Antibody variants against a streptococcal DUF4314 protein

The target is a DUF4314 domain-containing protein from Streptococcus.

Target sequence: MNYKIKNEIKKKYPIGSIIKLIKMDDPYAPPIGTIGKIVDIDDIGSLLIRWENGSSLRVTAYDDKIEIVKSF

Starting antibody Fv, with its heavy chain (HC) and light chain (LC) each numbered sequentially: VH: QVQLVQSGAEVKKPGASVKVSCKAFGYDILGFNMHWVRQAPGQGLEWVGWIDFHGGETNYAQKFQGRVTMTRDTSISTAYMELSRLRSDDTAVYYCARLALYIVDPESNTYWGQGTMVTVSS VL: DIQMTQSPSSVSASVGDRVTIACRASQSITDDLNWYQQRPGKAPQLLIYAATSLQSGVPSRFSGSGSGTDFTLTINSLQPEDFATYYCQQFDSDPLTFGGGTKLEIK

This is the structural model for those sequences.
């Protein structure tokens, strides 16, 4: 993983952000709209998410899409 | 109108098993896991585990590993918790709950079933 | 496992009093803490989420503070309906764990 790319991912998706799933083409993906929290970024630039439905799938910046959301 | 409706009270002998059901209404069950929490008479709340409706994944508190089995039937929006090899200290009210970890809109909340009393006595 | 230590275990107070309830986590949970109210014979209800945020429909006399390991629930100007048991609960990691509860009784 390019160090510059990992830092740009961290700037766009800060650890601790609450997110909503927009797109993930995986047969085991959480439903679109599932909420989670970014808890870490791995060495290949994937986002580790604590999903509200308990999924263990990571978000990859190239294939997947998420949206940062605000709490009420 | 999110609502969780649980099966009725159970009386069991030590060594038996119990299976409690929880039917969910009024929300998309695939976006949330179902938690089970118990409360012994006069005691605090104790998390038992969760089940994911979508994939059927489970996570159990270590205390219950090997004795608890959680299942679901998505076609009827129902989660189940089965506890085996019952003993008297399993006597408790067992709640199912959609525990909101993250509140992201005004409709977000925690929702609890009415509770199922399980009494284990000789 | 993250242990949640709640104090006091009970408090006796009068209508109009201010009450504080403390909750300590055995390791940092950032702000991943909820407060619940449980009335006798009822399921718990969410009061405070994310340590400090007031749930919709909850009176403003309730407030939460803290982050990391030390958290406080404050009830200003107690009302008759506030006499209940209060629990903190962390959701930073599984297993989810609750504090032991604080029973708030009429003096």
């Amino acid at each position: 993983m390019n160090y510059k790319i990992k830092n740009e991912i961290k700037k766009k998706y800060p650890i601790g952000s609450i997110i909503k799933l927009i797109k993930m083409d995986d047969p085991y993906a959480p439903p679109i709209g599932t909420i989670g929290k970014i808890v870490d970024i791995d060495d290949i630039g994937s986002l580790l998410i604590r999903w509200e439905n308990g999924s263990s799938l990571r978000v990859t910046a190239y294939d997947d899409k998420i949206e940062i959301v605000k709490s009420f | 109108q999110v609502q969780l409706v649980q099966s009725g009270a159970e009386v069991k002998k030590p060594g038996a098993s119990v299976k409690v059901s929880c039917k969910a209404f009024g929300y998309d069950i695939l976006g949330f896991n179902m938690h089970w929490v118990r409360q012994a008479p006069g005691q605090g709340l104790e998390w038992v585990g969760w089940i994911d409706f979508h994939g059927g994944e489970t996570n159990y508190a270590q205390k219950f590993q090997g004795r608890v089995t959680m299942t679901r039937d998505t076609s009827i929006s129902t989660a189940y918790m089965e506890l085996s090899r019952l003993r008297s200290d399993d006597t408790a009210v067992y709640y199912c709950a959609r525990l909101a970890l993250y509140i992201v809109d005004p409709e977000s909340n925690t929702y609890w079933g009415q509770g199922t009393m399980v009494t284990v006595s000789s | 496992d993250i242990q949640m230590t709640q104090s006091p275990s009970s408090v006796s107070a009068s209508v109009g009093d201010r009450v504080t309830i403390a909750c300590r986590a055995s390791q940092s949970i950032t702000d991943d803490l909820n407060w619940y109210q449980q009335r006798p014979g009822k399921a718990p209800q969410l009061l405070i989420y994310a340590a400090t945020s007031l749930q919709s429909g909850v009176p403003s006399r309730f407030s939460g503070s803290g982050s990391g390991t030390d958290f406080t629930l404050t009830i200003n100007s107690l009302q008759p309906e506030d006499f209940a048991t209060y629990y903190c609960q962390q959701f930073d990691s599984d297993p989810l764990t609750f504090g032991g509860g604080t029973k708030l009784e009429i003096k």

All structures and binding effects described here are computed predictions, and none has been measured.

What does LC F91H do in CDR-L3? It scores above the starting design and is carried forward. Both residues hydrogen-bond to target R50 through their backbone, so the differences lie elsewhere. New hydrogen bonds join LC T30 to target K37, the LC D92 backbone to target R50, and HC N33 to the target N53 backbone, while HC F32 stops resting against target E52. The smaller, more polar ring may let neighboring loops settle more favorably.

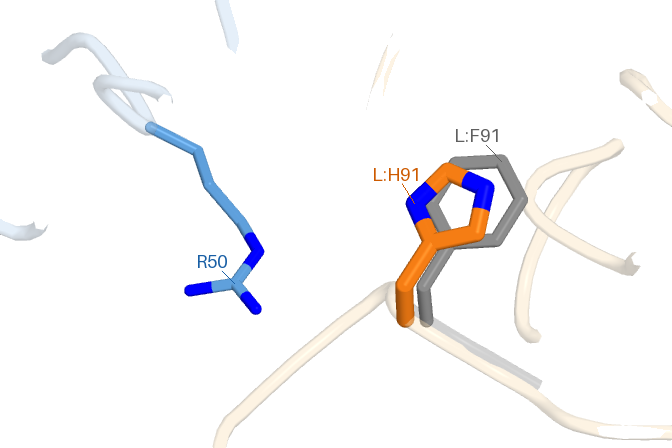
LC F91H beside target R50, with the old side chain in gray, the new one in orange and the target in blue. Only one of the repeated predictions is pictured each time, with dashes for its possible hydrogen bonds; the description keeps to bonds found in a majority of the models.

How does HC L99V fare in CDR-H3? It scores about level with the best design so far and is not kept. Leucine has no steady contact with the target, and valine only grazes target E52. HC F32 regains its packing on that glutamate, without a clear benefit.

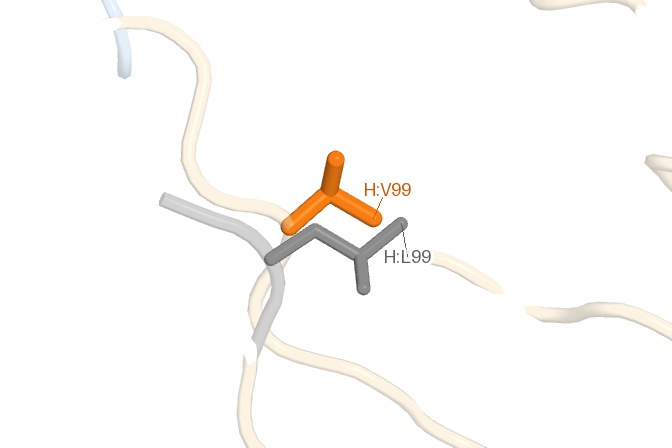
HC L99V, with no target residue near enough to be drawn.

What happens with HC N33L + LC D32E? The pair scores below the best design so far and is dropped. In CDR-H1, leucine trades asparagine's hydrogen bond to the target N53 backbone for a backbone bond to target E52, and lies against target N53 and G54. In CDR-L1, glutamate keeps the salt bridge to target K37 and also reaches target R50, but no longer packs against the lysine.

Other contacts shift too: HC D28 and L30 replace HC H54 against target P31, HC W50 leaves target G54, and LC T30 loses its bond to target K37. This rearrangement may cost more than it gains, though neither mutation can be blamed alone.

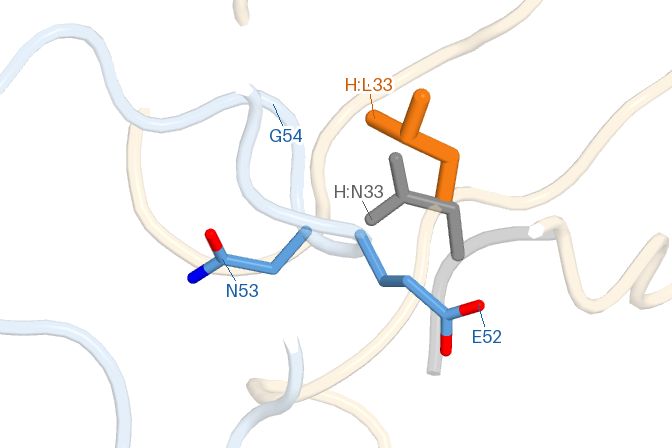
HC N33L with target E52, N53 and G54.

Where does LC D32E + LC D92E land? It scores about the same as the best design so far, so both aspartates stay. LC E32 preserves the packing and salt bridge with target K37, suggesting that either acid can serve there. LC E92 loses the backbone hydrogen bond to target R50. Across the interface, HC L30 takes over contacts with target P31 and N53 from HC H54 and N33, and the gains and losses may roughly cancel.

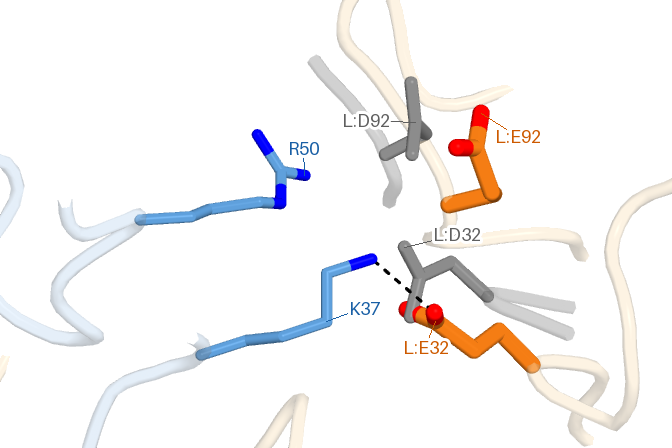
LC D32E + LC D92E with target K37 and R50.

What is the effect of HC N33Q + LC D92N? This variant scores below the best design so far and is set aside. Like leucine earlier, HC Q33 bonds backbone to backbone with target E52 but gives up the hydrogen bond to target N53. LC N92 retains only a faint contact with target R50. Both rounds that replace HC N33 lose ground, which hints that a short polar side chain fits there, although each includes a second mutation.

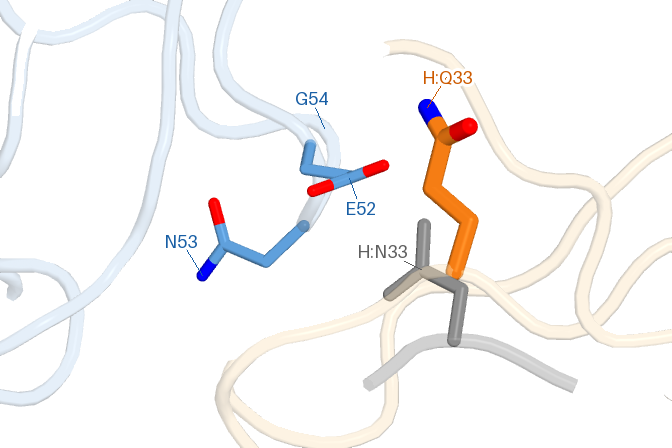
HC N33Q with target E52, N53 and G54.

Does LC D31Q change the ranking? It scores on a par with the best design so far and is not adopted. Neutral glutamine loses the aspartate's salt bridge to target K37, while HC F32 gains packing on target E52 and the HC I103 backbone bonds to target K70. The lost bridge may be dispensable because LC D32 also pairs with that lysine.

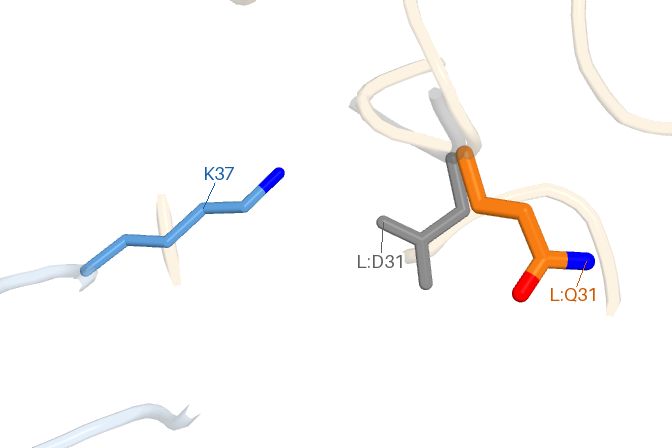
LC D31Q with target K37.

What comes of HC H54Q in CDR-H2? It scores above the best design so far and is kept alongside LC F91H. Histidine rests against target P31, whereas glutamine hydrogen-bonds to the backbone of target A29. HC L30 now covers target P31 and bonds through its backbone to target N53, and HC F32 meets target E52 again.

A flexible amide plausibly suits the exposed backbone of this target loop. The gain comes despite lost hydrogen bonds from HC N33 to target N53 and from LC D92 to target R50.

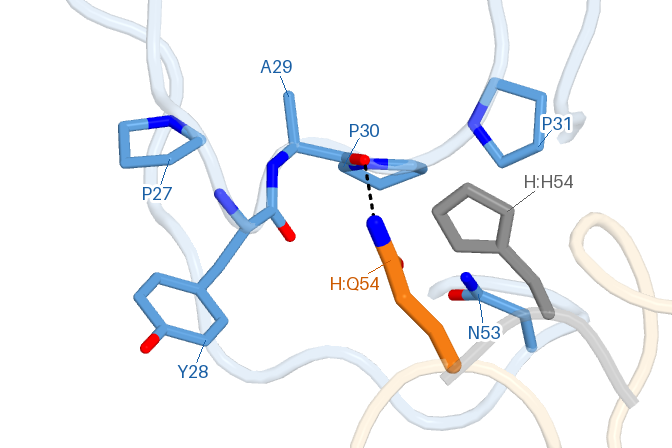
HC H54Q with target P27 through P31 and target N53.

How does the design respond to HC D28N? The score is essentially unchanged from the best design so far, and aspartate stays. Either residue only brushes target P31 from CDR-H1, so the charge at this peripheral position seems to matter little.

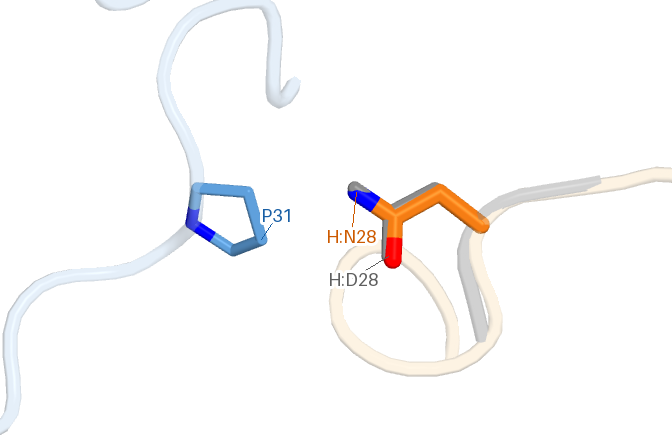
HC D28N with target P31.

What about HC L30A + HC L99D? Together they score far below the best design so far and are discarded. Beforehand, HC L30 packs against target P31 and bonds to target N53, while HC L99 just grazes target E52. The variant cannot be placed reliably on the target, so its contacts are unknown. Alanine removes nonpolar surface, and aspartate could repel target E52 or disturb CDR-H3, but this round cannot separate those effects.

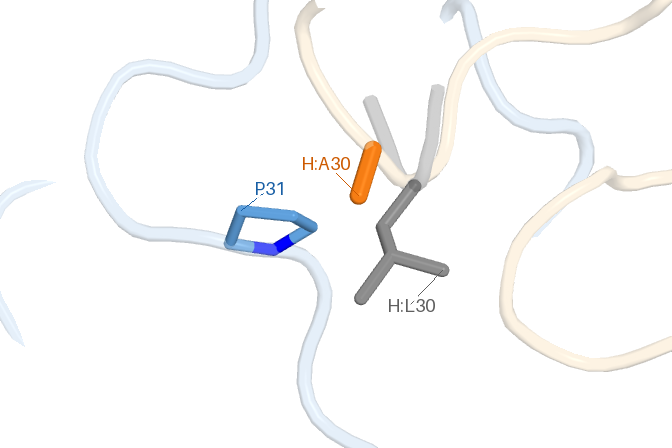
HC L30A near target P31, with the variant laid onto the earlier design's pose.

How does HC Y102R in CDR-H3 compare? It scores far below the best design so far, and tyrosine is retained. The tyrosine lies across target I18, I35, G36, K37 and E52, with its backbone hydrogen-bonded to that glutamate. With arginine, no dependable binding arrangement is predicted. A broad aromatic ring probably suits this partly nonpolar strand surface, whereas arginine would bring a positive charge near target K37 and R50.

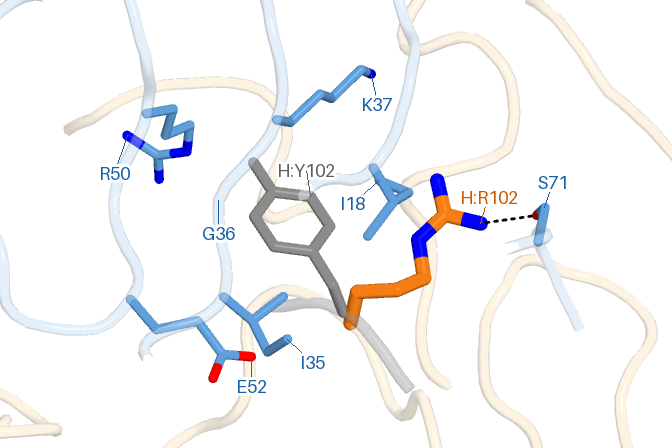
HC Y102R with target I18, I35, G36, K37, R50, E52 and S71.

What follows from LC D94E in CDR-L3? The mutation scores below the best design so far and is left out. Both acids form a salt bridge with target R50, and HC Y102 even gains a hydrogen bond to that arginine. The contacts do not explain the decline, a reminder that preserving a charge pair need not preserve predicted binding.

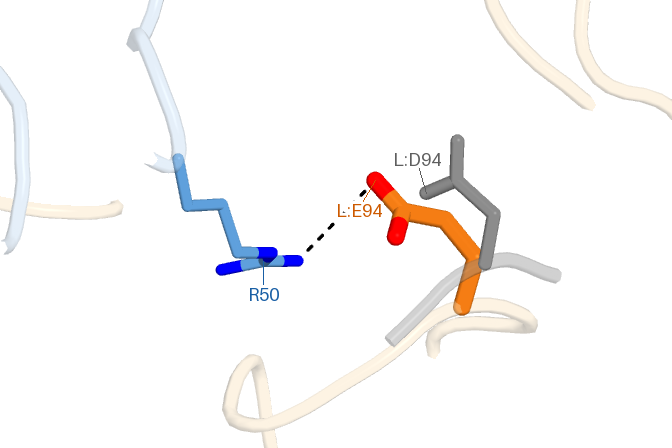
LC D94E with target R50.

What does HC L30A do on its own? It scores below the best design so far, so leucine remains. Alanine hardly reaches target P31, the backbone hydrogen bond to target N53 disappears, and HC N33 loses its backbone bond to target E52. Added light-chain contacts with target K37 and R50 apparently do not compensate.

Leucine may help position CDR-H1 as well as supply packing. The drop is smaller than with HC L30A + HC L99D, suggesting that the aspartate adds harm of its own in that pair.

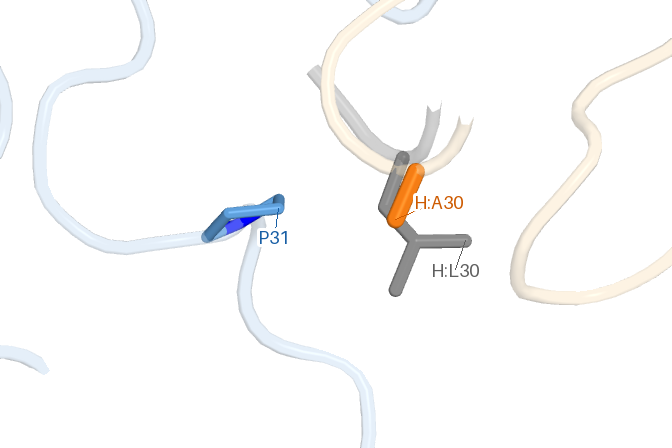
HC L30A with target P31.

Where does HC L30M + HC L101R rank? The combination scores below the best design so far and is not kept. HC M30 reproduces leucine's contacts with target P31 and N53. In CDR-H3, HC R101 keeps the packing against target R50 and E52 and the backbone bond to the latter. It adds a salt bridge to target E52, but also puts positive charge close to target R50. Repulsion may outweigh the new bridge, although a cost from methionine cannot be excluded.

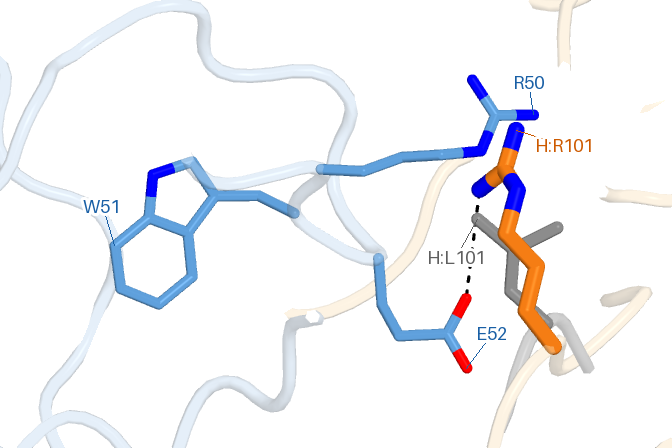
HC L101R with target R50, W51 and E52.

How does HC G31L + HC D52Q perform? It scores above the best design so far, and both mutations are carried forward. In CDR-H1, glycine only skims the target, while leucine packs against target P31 and T34. In CDR-H2, aspartate scarcely meets target N53, while glutamine hydrogen-bonds to its backbone.

HC Q54 also gains packing on target P31 and a bond to target N53, and LC D92 recovers its backbone bond to target R50, though HC L30 no longer packs against the proline. The larger side chains seem to close gaps with suitable chemistry, but neither can be credited separately.

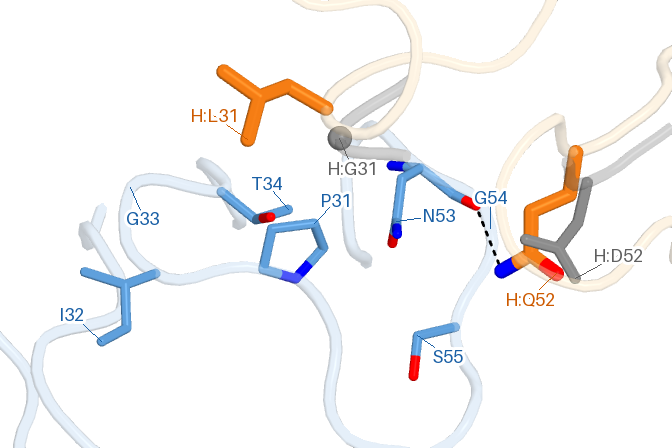
HC G31L + HC D52Q with target P31 through T34 and target N53 through S55.

What results from HC F32Y in CDR-H1? It scores about even with the best design so far, and phenylalanine stays. Either ring lies against target E52, and the added hydroxyl finds no evident partner. HC L101 loses its packing on target R50 with little apparent consequence.

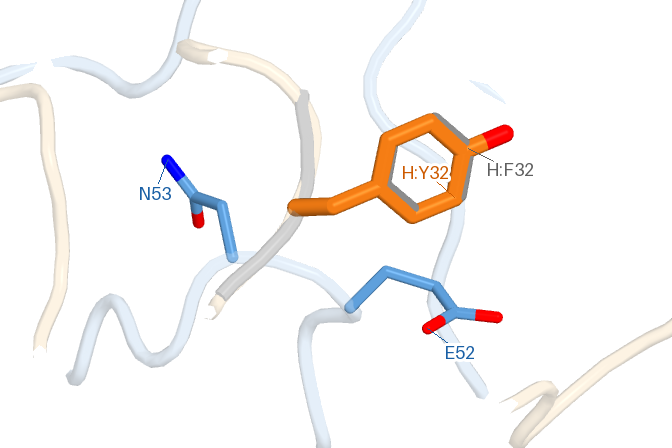
HC F32Y with target E52 and N53.

The best design overall carries HC G31L + HC D52Q + HC H54Q + LC F91H. It scores far above the starting design, and its interface is predicted with confidence.

Its sequence is: VH: QVQLVQSGAEVKKPGASVKVSCKAFGYDILLFNMHWVRQAPGQGLEWVGWIQFQGGETNYAQKFQGRVTMTRDTSISTAYMELSRLRSDDTAVYYCARLALYIVDPESNTYWGQGTMVTVSS VL: DIQMTQSPSSVSASVGDRVTIACRASQSITDDLNWYQQRPGKAPQLLIYAATSLQSGVPSRFSGSGSGTDFTLTINSLQPEDFATYYCQQHDSDPLTFGGGTKLEIK

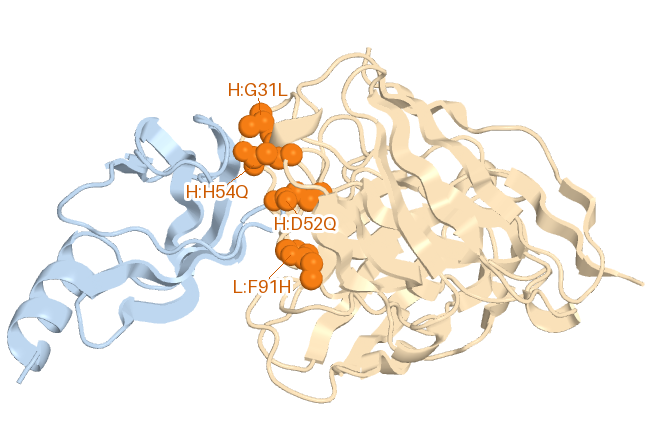
The whole final complex, with the target in pale blue, the binder in pale orange and the side chains that differ from the start as orange spheres.

Against this target, the predictions favor a CDR-H3 that lays aromatic and nonpolar side chains across the strands: HC Y102 over target I18 and I35 through K37, HC V104 against target I35 and V69, and HC L101 beside target R50 and E52. Near target P31 they favor leucines, with HC L31 supplying packing and HC L30 bonding through its backbone to target N53. Neutral amides at HC N33, Q52 and Q54 suit the loops around target A29 and N53, flanked by the rings of HC F32 and W50.

On the light chain, the predictions favor acids facing the target's positive charges, with LC D32 at target K37 and the short LC D94 at target R50, along with histidine over phenylalanine at LC position 91. HC D28, HC F32 and LC D31 tolerate the mild changes tried. The changes to avoid are arginine in place of HC Y102, alanine in place of HC L30 and glutamate in place of LC D94. With less certainty, because they appear only in pairs, the predictions also disfavor an acid at HC position 99, a positive charge at HC position 101 and larger replacements for HC N33.